# Fitting a nanobody to a helix end on ribosomal protein bS20

A glutamate sits at the very end of a helix in the small ribosomal subunit protein bS20 from a Gemmatimonadota bacterium, just where the chain turns into a short loop. That corner of the target, together with its nearby C-terminus, is the site for a 124-residue nanobody. Every structure and binding effect here is a computed prediction and may be mistaken.

Target sequence: MPKMKSAKKSLRKSYEQRDRNKHITSTMRSAIKQVREAADATGGQEALARAISVIDVSQKKGVIHKNTASRYKSRLTHFVRGLG

Starting nanobody: QVQLQESGGGLVQAGDSLRLSCAASGRTSSISYVGWFRQAPGKEREFVAGINWRRPITHYADFVKGRFTISRDNVKNTVYLQMNSLKPEDTAVYYCAALLRGGRRSDESNYNYWGQGTQVTVSS

Modelled complex:
């Protein structure tokens, strides 16, 4: 059974998962920021492609809900369209 | 080729205002974005403000928000930086730069053409 670990081992795994989620969230926030920092439509489209990939990974790893992922991607796509 | 010419720098007192100009000439239709950067002695060049060449979209560094306003005159192909409530820490050479395509607005390496700079000195 994967959950037949001692209480100490289970607590350490919980901390490790929290640390991984922090890194995933930070990577996603950085990718979103790069989209919003784009100067023009070309840079925006390139950053958007990377951000969509990172958001999809964050969803697959359970860091964000699918509805949140869809909302982020929709808002970023509309933002980039406004660049030109 | 794009040529950029800054003007409007000078020596002023803290609290004063200055208006910088960046006149673009040459193949100006290729410009997508114009940014103002500044460099104080011994410091790295930093983004101040920028404006999209075709759309009314502007951006400001956090340290200048509320004090500086960027604008554009499409007939003259000129970008202005109105700097109000100047502080001694605003003392720097101010550069305008043109970005033709792609990249982050705050990353100076994305800018293809640069003006020669105009000195702004703010005394206390």
């Amino acid at each position: 059974m994967p959950k037949m670990k001692s209480a100490k081992k289970s607590l350490r795994k919980s901390y490790e998962q929290r640390d991984r989620n922090k890194h995933i969230t930070s990577t996603m926030r950085s990718a979103i920021k790069q989209v919003r920092e784009a100067a023009d439509a070309t840079g925006g489209q390139e950053a958007l492609a990377r951000a969509i990939s990172v958001i999809d990974v964050s969803q697959k790893k359970g860091v964000i809900h699918k509805n949140t992922a869809s909302r982020y991607k929709s808002r970023l796509t509309h933002f980039v369209r406004g660049l030109g | 080729q794009v040529q950029l010419q800054e003007s409007g720098g000078g020596l002023v007192q803290a609290g004063d205002s200055l208006r910088l100009s960046c006149a673009a000439s040459g193949r100006t239709s290729s410009i997508s974005y114009v940014g103002w950067f500044r460099q104080a002695p011994g410091k790295e060049r930093e983004f101040v403000a920028g404006i999209n060449w075709r759309r009314p979209i502007t951006h400001y560094a956090d340290f200048v928000k509320g004090r500086f306003t960027i604008s554009r005159d499409n007939v003259k192909n000129t970008v202005y930086l109105q700097m109000n409530s100047l502080k001694p820490e605003d003392t720097a050479v101010y550069y305008c730069a043109a970005l033709l395509r792609g990249g982050r607005r705050s990353d100076e390496s994305n800018y293809n053409y640069w003006g020669q700079g105009t000195q702004v000195t703010v005394s206390s």

Numbering runs sequentially along each chain, with no antibody scheme. The target's Glu37 ends the helix, Ala38 to Asp40 form the loop, and Thr42 lies in the next helix. At the start, the nanobody's CDR3 runs along this stretch, CDR1 meets the loop, and CDR2 reaches the target's Gly82.

Each trial makes one or two substitutions in the baseline, the best design so far. They carry forward only if the variant becomes the new baseline.

## Around the target's Ala39 and Glu37

Q: How do p.Tyr33Ala and p.Ser106Thr together change predicted affinity for the target?

A: They probably lower it sharply. The binder's Tyr33, in CDR1, rests against the target's Ala39, while Ser106, in CDR3, only grazes Glu37. The variant has no reliable docking position. Removing an aromatic ring looks more disruptive than adding a methyl group, but the pair cannot be separated here.

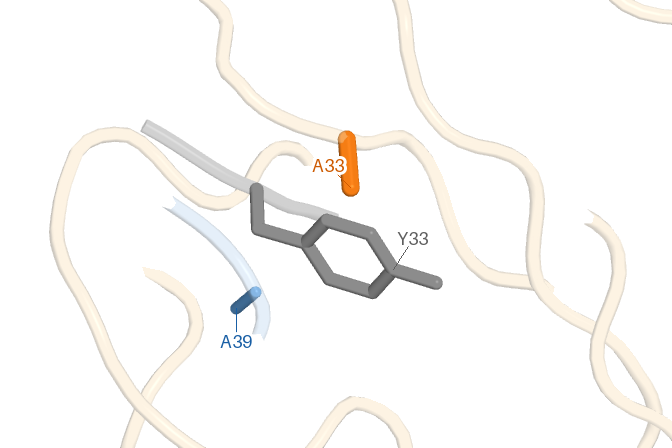
The p.Tyr33Ala substitution beside Ala39, with the old side chain in grey, the new one in orange and target residues in blue. Here and below, any dashes link polar atoms that lie close in one sampled model; the text follows the consensus of the predictions, so the two can differ.

Q: Does p.Arg104Leu favour binding or disfavour it?

A: Neither, the prediction suggests, so the baseline keeps arginine. Arg104 in CDR3 lies against the target's Gln34 and forms a salt bridge with Glu37. Leucine gives up the charge but packs against both residues, which may compensate. Elsewhere, the binder's Arg55 trades its hydrogen bond to the target's Gly82 for contact with Gly84.

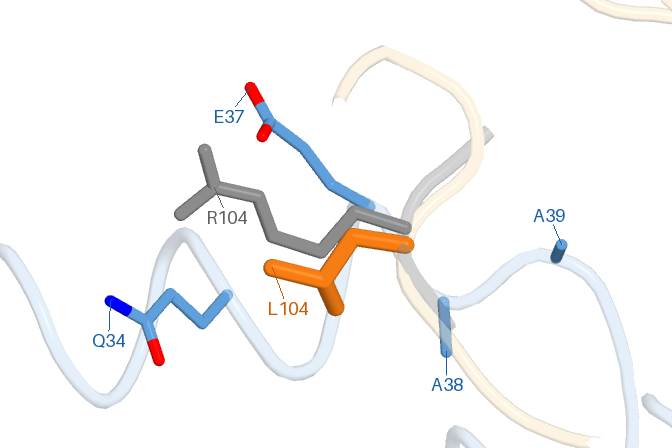
The p.Arg104Leu substitution with target residues Gln34, Glu37, Ala38 and Ala39.

Q: True or false: p.Ser32Gly with p.Tyr33Ala would boost the binder's affinity.

A: False; predicted affinity falls steeply. In the baseline, Ser32 hydrogen-bonds to the target's Asp40 and Tyr33 covers Ala39. Trimming both CDR1 side chains leaves no convincing complex. Alanine at 33 is shared with the first trial, which makes it the likelier cause.

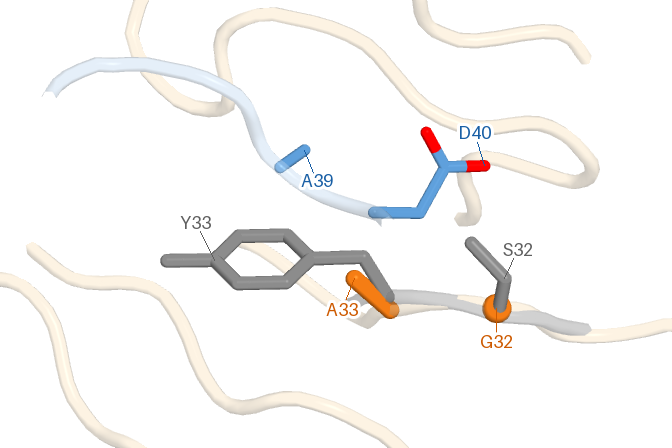
The p.Ser32Gly and p.Tyr33Ala variant laid onto the baseline pose, near target Ala39 and Asp40.

Q: What does p.Arg104Asp do to the expected affinity?

A: It probably lowers it a great deal, and the binder cannot be placed with confidence. Aspartate would put a negative charge where arginine pairs with the target's Glu37, and it has little length for packing against Gln34. Since neutral leucine is tolerated, repulsion or short reach explains this better than the missing salt bridge does.

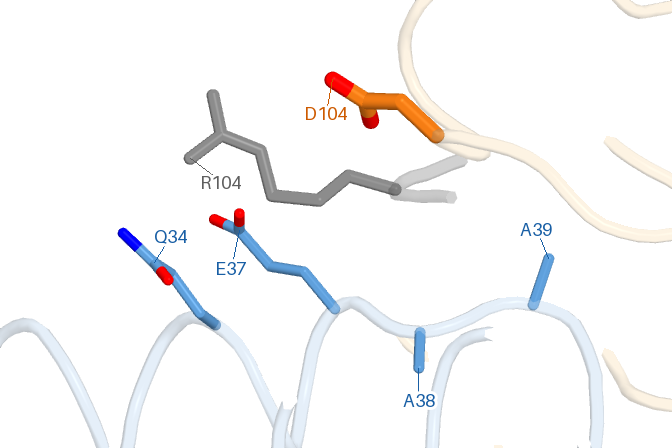
The p.Arg104Asp substitution with target residues Gln34, Glu37, Ala38 and Ala39.

Q: Do p.Gly102Ser and p.Arg105Lys favour binding or disfavour it?

A: They strongly disfavour it in the model. The backbone of Gly102 in CDR3 hydrogen-bonds to the target's Asp40. Arg105 bonds to the backbone of Arg36 and Glu37 and lies across Glu37 and Ala39. No dependable pose emerges for the variant. Serine may strain a turn that suits glycine, or lysine may fail to replace arginine's flat hydrogen-bonding group.

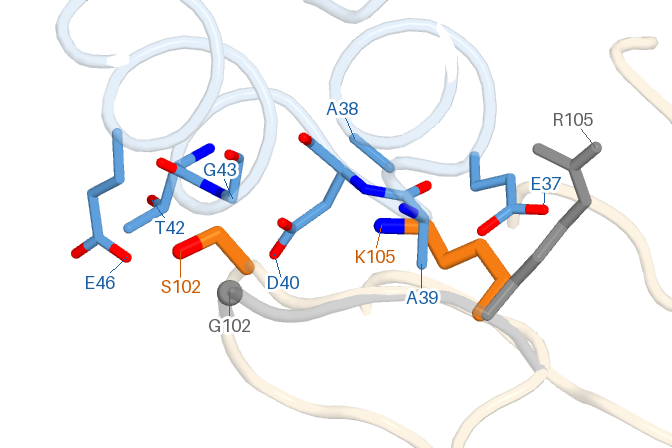
The p.Gly102Ser and p.Arg105Lys variant laid onto the baseline pose, with target residues including Glu37, Ala39, Asp40 and Thr42.

## The flanking loops, CDR1 and CDR2

Q: True or false: p.Tyr33Arg with p.Ser106Glu would raise affinity.

A: False; computed affinity drops heavily, and the docking becomes uncertain. Arginine replaces the binder's ring over the target's nonpolar Ala39 with a flexible, charged chain. Glutamate at 106 would bring a negative charge near the target's Glu37. Either could be responsible.

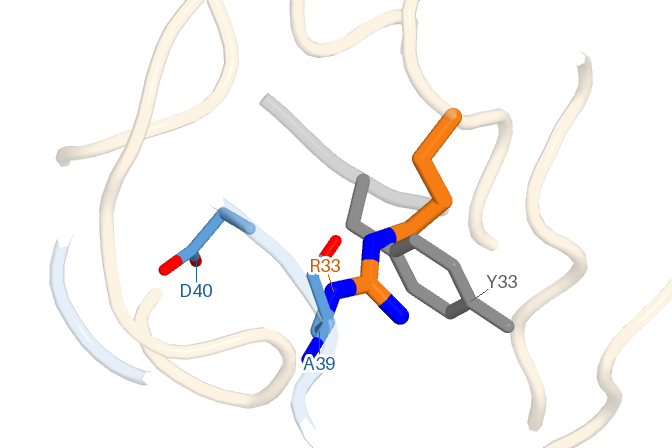
The p.Tyr33Arg substitution beside target Ala39 and Asp40.

Q: How do p.Tyr33His and p.Leu100Ile change the modelled affinity?

A: They probably reduce it severely, leaving no trustworthy binding arrangement. Histidine offers the target's Ala39 a smaller, more polar ring than tyrosine. The binder's Leu100, in CDR3, hardly reaches Asp40, though isoleucine's branching could alter the loop's shape. Suspicion again falls on position 33, without proof.

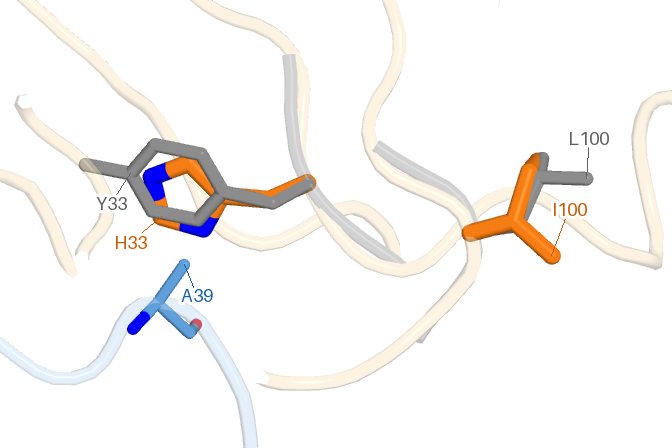
The p.Tyr33His and p.Leu100Ile variant laid onto the baseline pose, beside target Ala39.

Q: Do p.Arg55Leu and p.Leu100Phe help binding or hinder it?

A: They are predicted to hinder it badly. Arg55 in CDR2 hydrogen-bonds to the backbone of the target's Gly82, which a leucine side chain cannot do, and phenylalanine adds bulk where Leu100 only brushes Asp40. The variant finds no settled position. That bond also disappears with p.Arg104Leu at no apparent net cost, so its loss may not be the whole explanation.

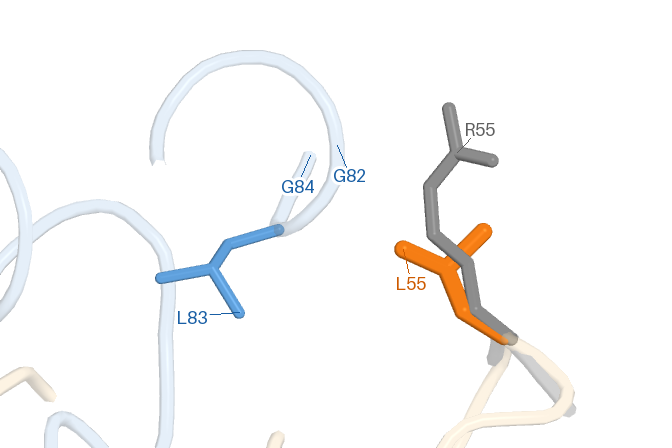
The p.Arg55Leu substitution, with the variant laid onto the baseline pose near target Gly82, Leu83 and Gly84.

## CDR3 along the helix end

Q: True or false: p.Arg101His with p.Arg105Trp would boost affinity for the target.

A: True, predicted affinity goes up, and this variant becomes the baseline. Arg101 packs against the target's Thr42, whereas histidine only skims Thr42 and Asp40. Trp105 gives up arginine's bond to the backbone of Arg36, but keeps the hydrogen bonds to Glu37's backbone and the packing on Glu37 and Ala39. Elsewhere, the binder's Asn52 gains a bond to Ala39's backbone, and Ser106 gains one to Glu37.

Tryptophan plausibly suits this spot because it combines a broad, rigid face with an NH donor, and carbonyls at a helix end often lack partners. Still, the gain belongs to the pair.

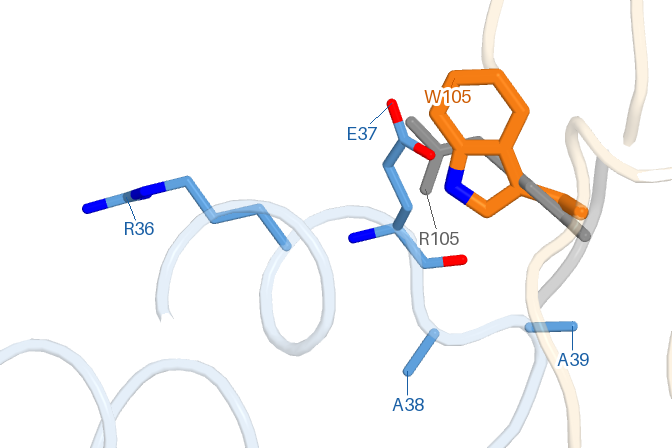
The p.Arg105Trp substitution with target residues Arg36, Glu37, Ala38 and Ala39.

Q: How does p.Leu99Ile change affinity for the target?

A: It probably raises it, and Ile99 joins the baseline. Both leucine and isoleucine at this CDR3 position pack against the target's Ala39, so the contacts do not explain the gain. Branching closer to the backbone might steady the loop.

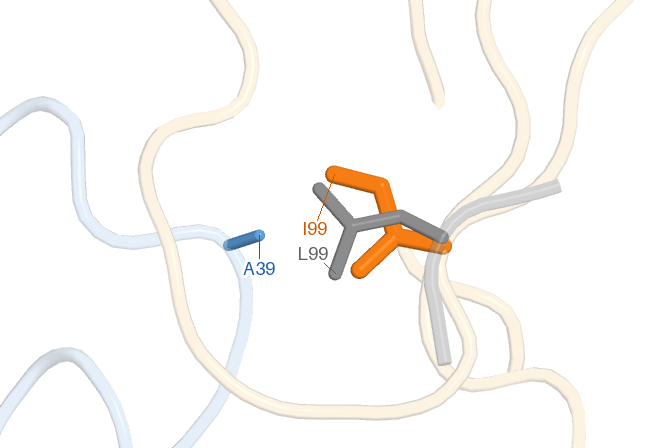
The p.Leu99Ile substitution beside target Ala39.

Q: Do p.Gly103Phe and p.Arg104Asn favour binding or disfavour it?

A: They disfavour it heavily, by prediction, and no credible complex results. The binder's Gly103 bonds backbone to backbone with the target's Ala39, a close approach that a phenyl ring could obstruct. Asparagine is also shorter than either arginine or leucine, and may not span Gln34 and Glu37 as they do.

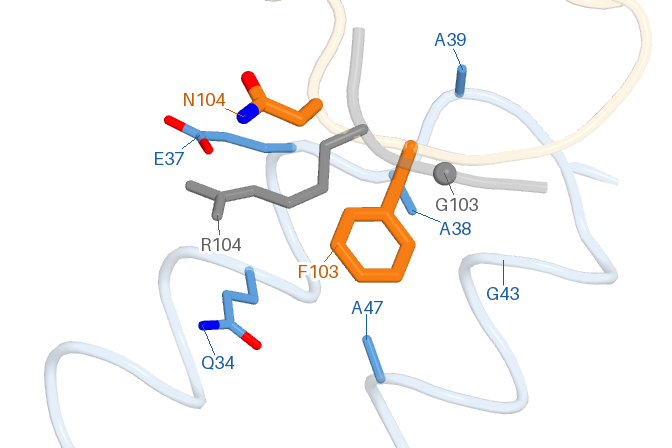
The p.Gly103Phe and p.Arg104Asn substitutions with target residues including Gln34, Glu37, Ala39 and Gly43.

Q: True or false: p.Trp105Tyr would strengthen binding.

A: False; modelled affinity goes down. Tyrosine keeps the main-chain bond to the target's Glu37 and still packs on Glu37 and Ala39. However, it loses the side-chain bond that tryptophan makes to Glu37's backbone, and the binder's Ile99 slips away from Ala39. An aromatic ring seems to serve better here when its donor is well placed.

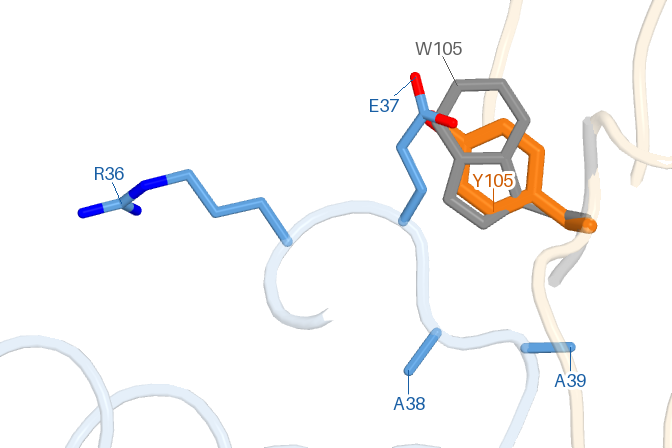
The p.Trp105Tyr substitution with target residues Arg36, Glu37, Ala38 and Ala39.

Q: How do p.His101Arg and p.Ser106Arg change the computed affinity?

A: They probably raise it, and both enter the baseline. Restoring arginine at 101 turns a glancing touch on the target's Asp40 into packing against Thr42. At 106, serine's hydrogen bond to Glu37 gives way to packing and a salt bridge. These gains appear to outweigh Arg106's closeness to the target's positive Lys33 and the loss of Ile99's contact with Ala39. How the benefit divides between the substitutions is unknown.

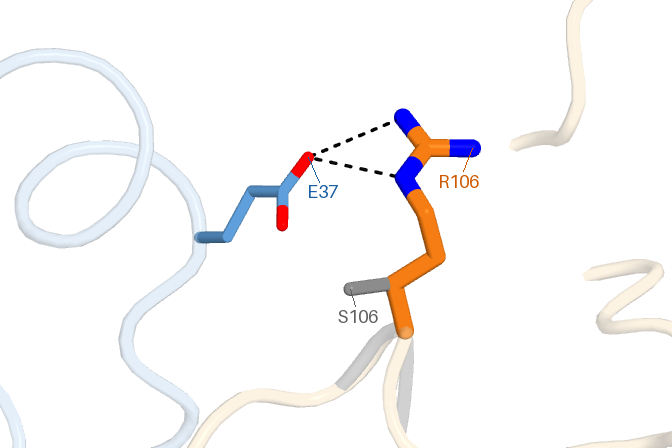
The p.Ser106Arg substitution beside target Glu37.

## Across the site, from Asp40 to Gly82

Q: Does p.Ser32Gly favour binding or disfavour it?

A: Neither, it seems from the prediction, and the baseline retains serine. Ser32 packs against the target's Asp40 and hydrogen-bonds to it, while glycine makes no lasting contact. That bond therefore looks dispensable. This also points towards p.Tyr33Ala as the damaging half of their earlier pairing, although the baseline has since changed.

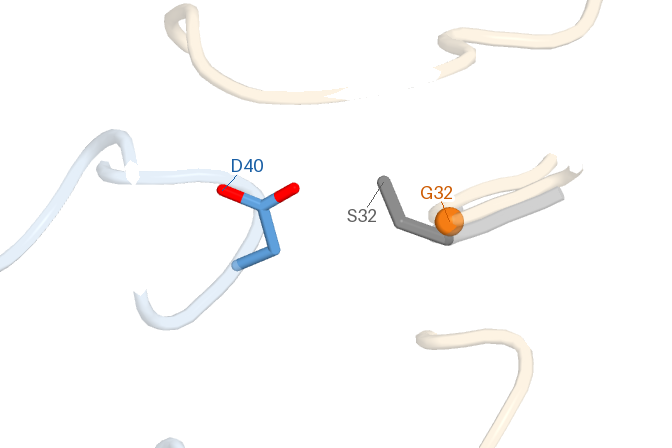
The p.Ser32Gly substitution beside target Asp40.

Q: True or false: p.Arg101Gln with p.Gly103His would improve affinity.

A: False; expected affinity plunges, and the binder's placement is unresolved. Glutamine shortens the side chain that reaches the target's Thr42, and histidine adds a ring where Gly103 bonds to Ala39's backbone. An earlier baseline tolerates histidine at 101, so crowding at 103 is the more plausible cause, though it is never tested alone.

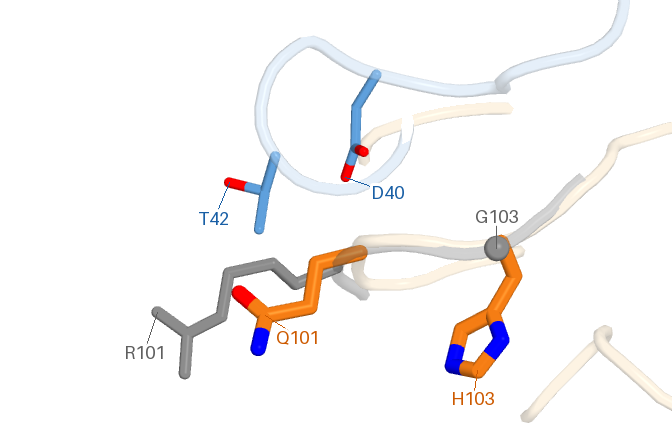
The p.Arg101Gln and p.Gly103His substitutions with target Asp40 and Thr42.

Q: How does p.Arg106Tyr change predicted affinity for the target?

A: It probably lowers it by a wide margin. Arginine packs on the target's Glu37 and pairs with its charge, whereas tyrosine holds no consistent contact with the target. The binder's Arg55 also loses its bond to Gly82. Relief from the like charge of Lys33 does not appear to compensate, suggesting that position 106 is valuable for engaging Glu37.

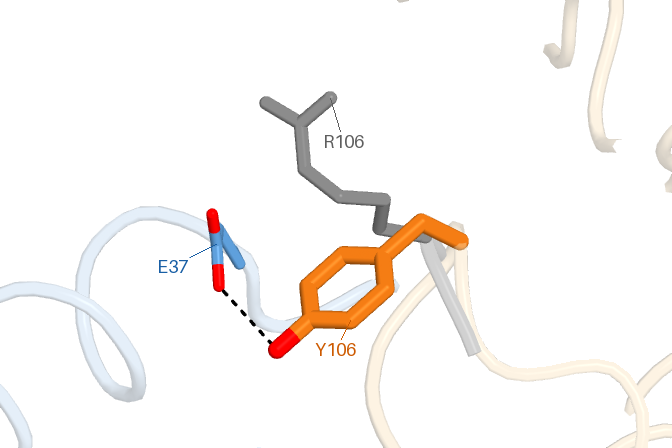
The p.Arg106Tyr substitution beside target Glu37.

Q: Do p.Ser32Tyr and p.Tyr33Arg favour binding or disfavour it?

A: The model has them disfavouring it strongly, with no clear docked arrangement. A bulky ring replaces the binder's small serine beside the target's Asp40, and a charged chain replaces the tyrosine over Ala39. Moving the aromatic residue one place along CDR1 does not seem to preserve its role, though crowding at 32 could also contribute.

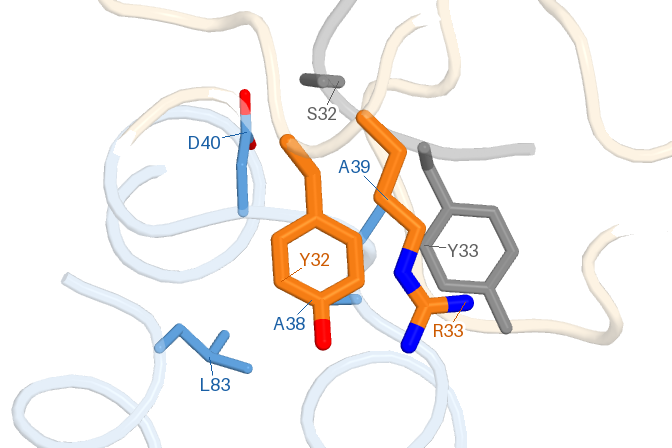
The p.Ser32Tyr and p.Tyr33Arg substitutions with target residues Ala38, Ala39, Asp40 and Leu83.

Q: True or false: p.Tyr33His with p.Arg55Ser would boost the binder's affinity.

A: False; predicted affinity goes far down. His33 still packs on the target's Ala39 and Ser55 still bonds to Gly82's backbone, but the surrounding interface shifts. The binder's Ser32 loses its bond to Asp40, Arg101 leaves Thr42, and Trp105 lifts off Ala39. In exchange, Ile57 meets the target's Phe79, Ile99 regains Ala39, and Trp105 bonds to Arg36's backbone. The shorter side chains may keep their partners only by drawing the binder into a poorer position.

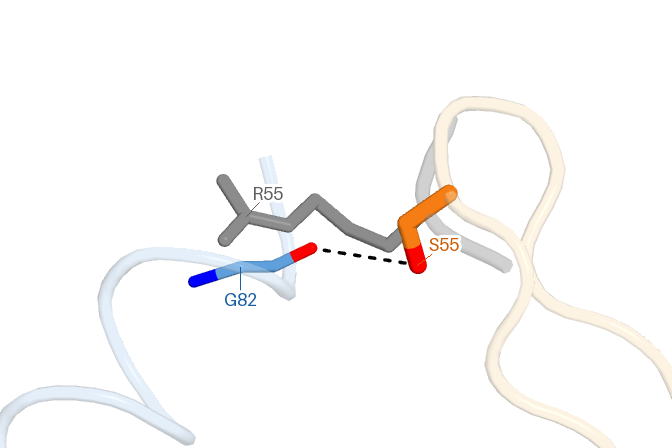
The p.Arg55Ser substitution beside target Gly82, with the baseline binder laid onto the new pose.

## What the site asks of a binder

The best design carries p.Leu99Ile, p.Arg105Trp and p.Ser106Arg, with position 101 back at its original arginine. It is predicted to bind far better than the starting nanobody, with moderate confidence in the modelled interface.

Final nanobody: QVQLQESGGGLVQAGDSLRLSCAASGRTSSISYVGWFRQAPGKEREFVAGINWRRPITHYADFVKGRFTISRDNVKNTVYLQMNSLKPEDTAVYYCAAILRGGRWRDESNYNYWGQGTQVTVSS

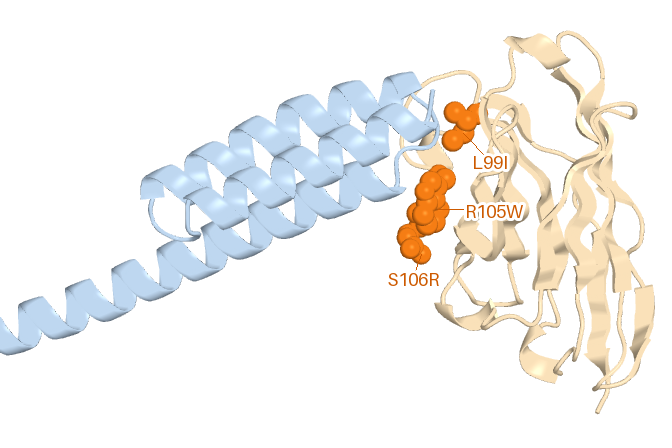
The whole final complex, with the target in pale blue, the binder in pale orange and side chains that differ from the start as orange spheres.

The predictions favour a CDR3 that follows the target's Glu37 to Asp40 closely. That means keeping glycine at binder positions 102 and 103, whose backbones bond to Asp40 and Ala39, although replacements there are only tried in pairs. Around Glu37, they favour a long side chain at 104, either arginine or leucine, tryptophan at 105 for packing and a backbone hydrogen bond, and arginine at 106 for a salt bridge. Arg101 reaches the target's Thr42, and isoleucine is preferred to leucine at 99 for reasons the contacts leave open.

On the flanks, the predictions favour keeping the binder's Tyr33 over Ala39, since every variant that replaces it fares far worse, always alongside another substitution. Asn52 bonds to Ala39's backbone, while Arg55 and Ile57 meet the target's Gly82 and Leu83. Ser32 can give way to glycine with little predicted effect. The changes to avoid are acidic side chains facing Glu37, bulk at 103, tyrosine at 105 or 106, and smaller or charged replacements for Tyr33.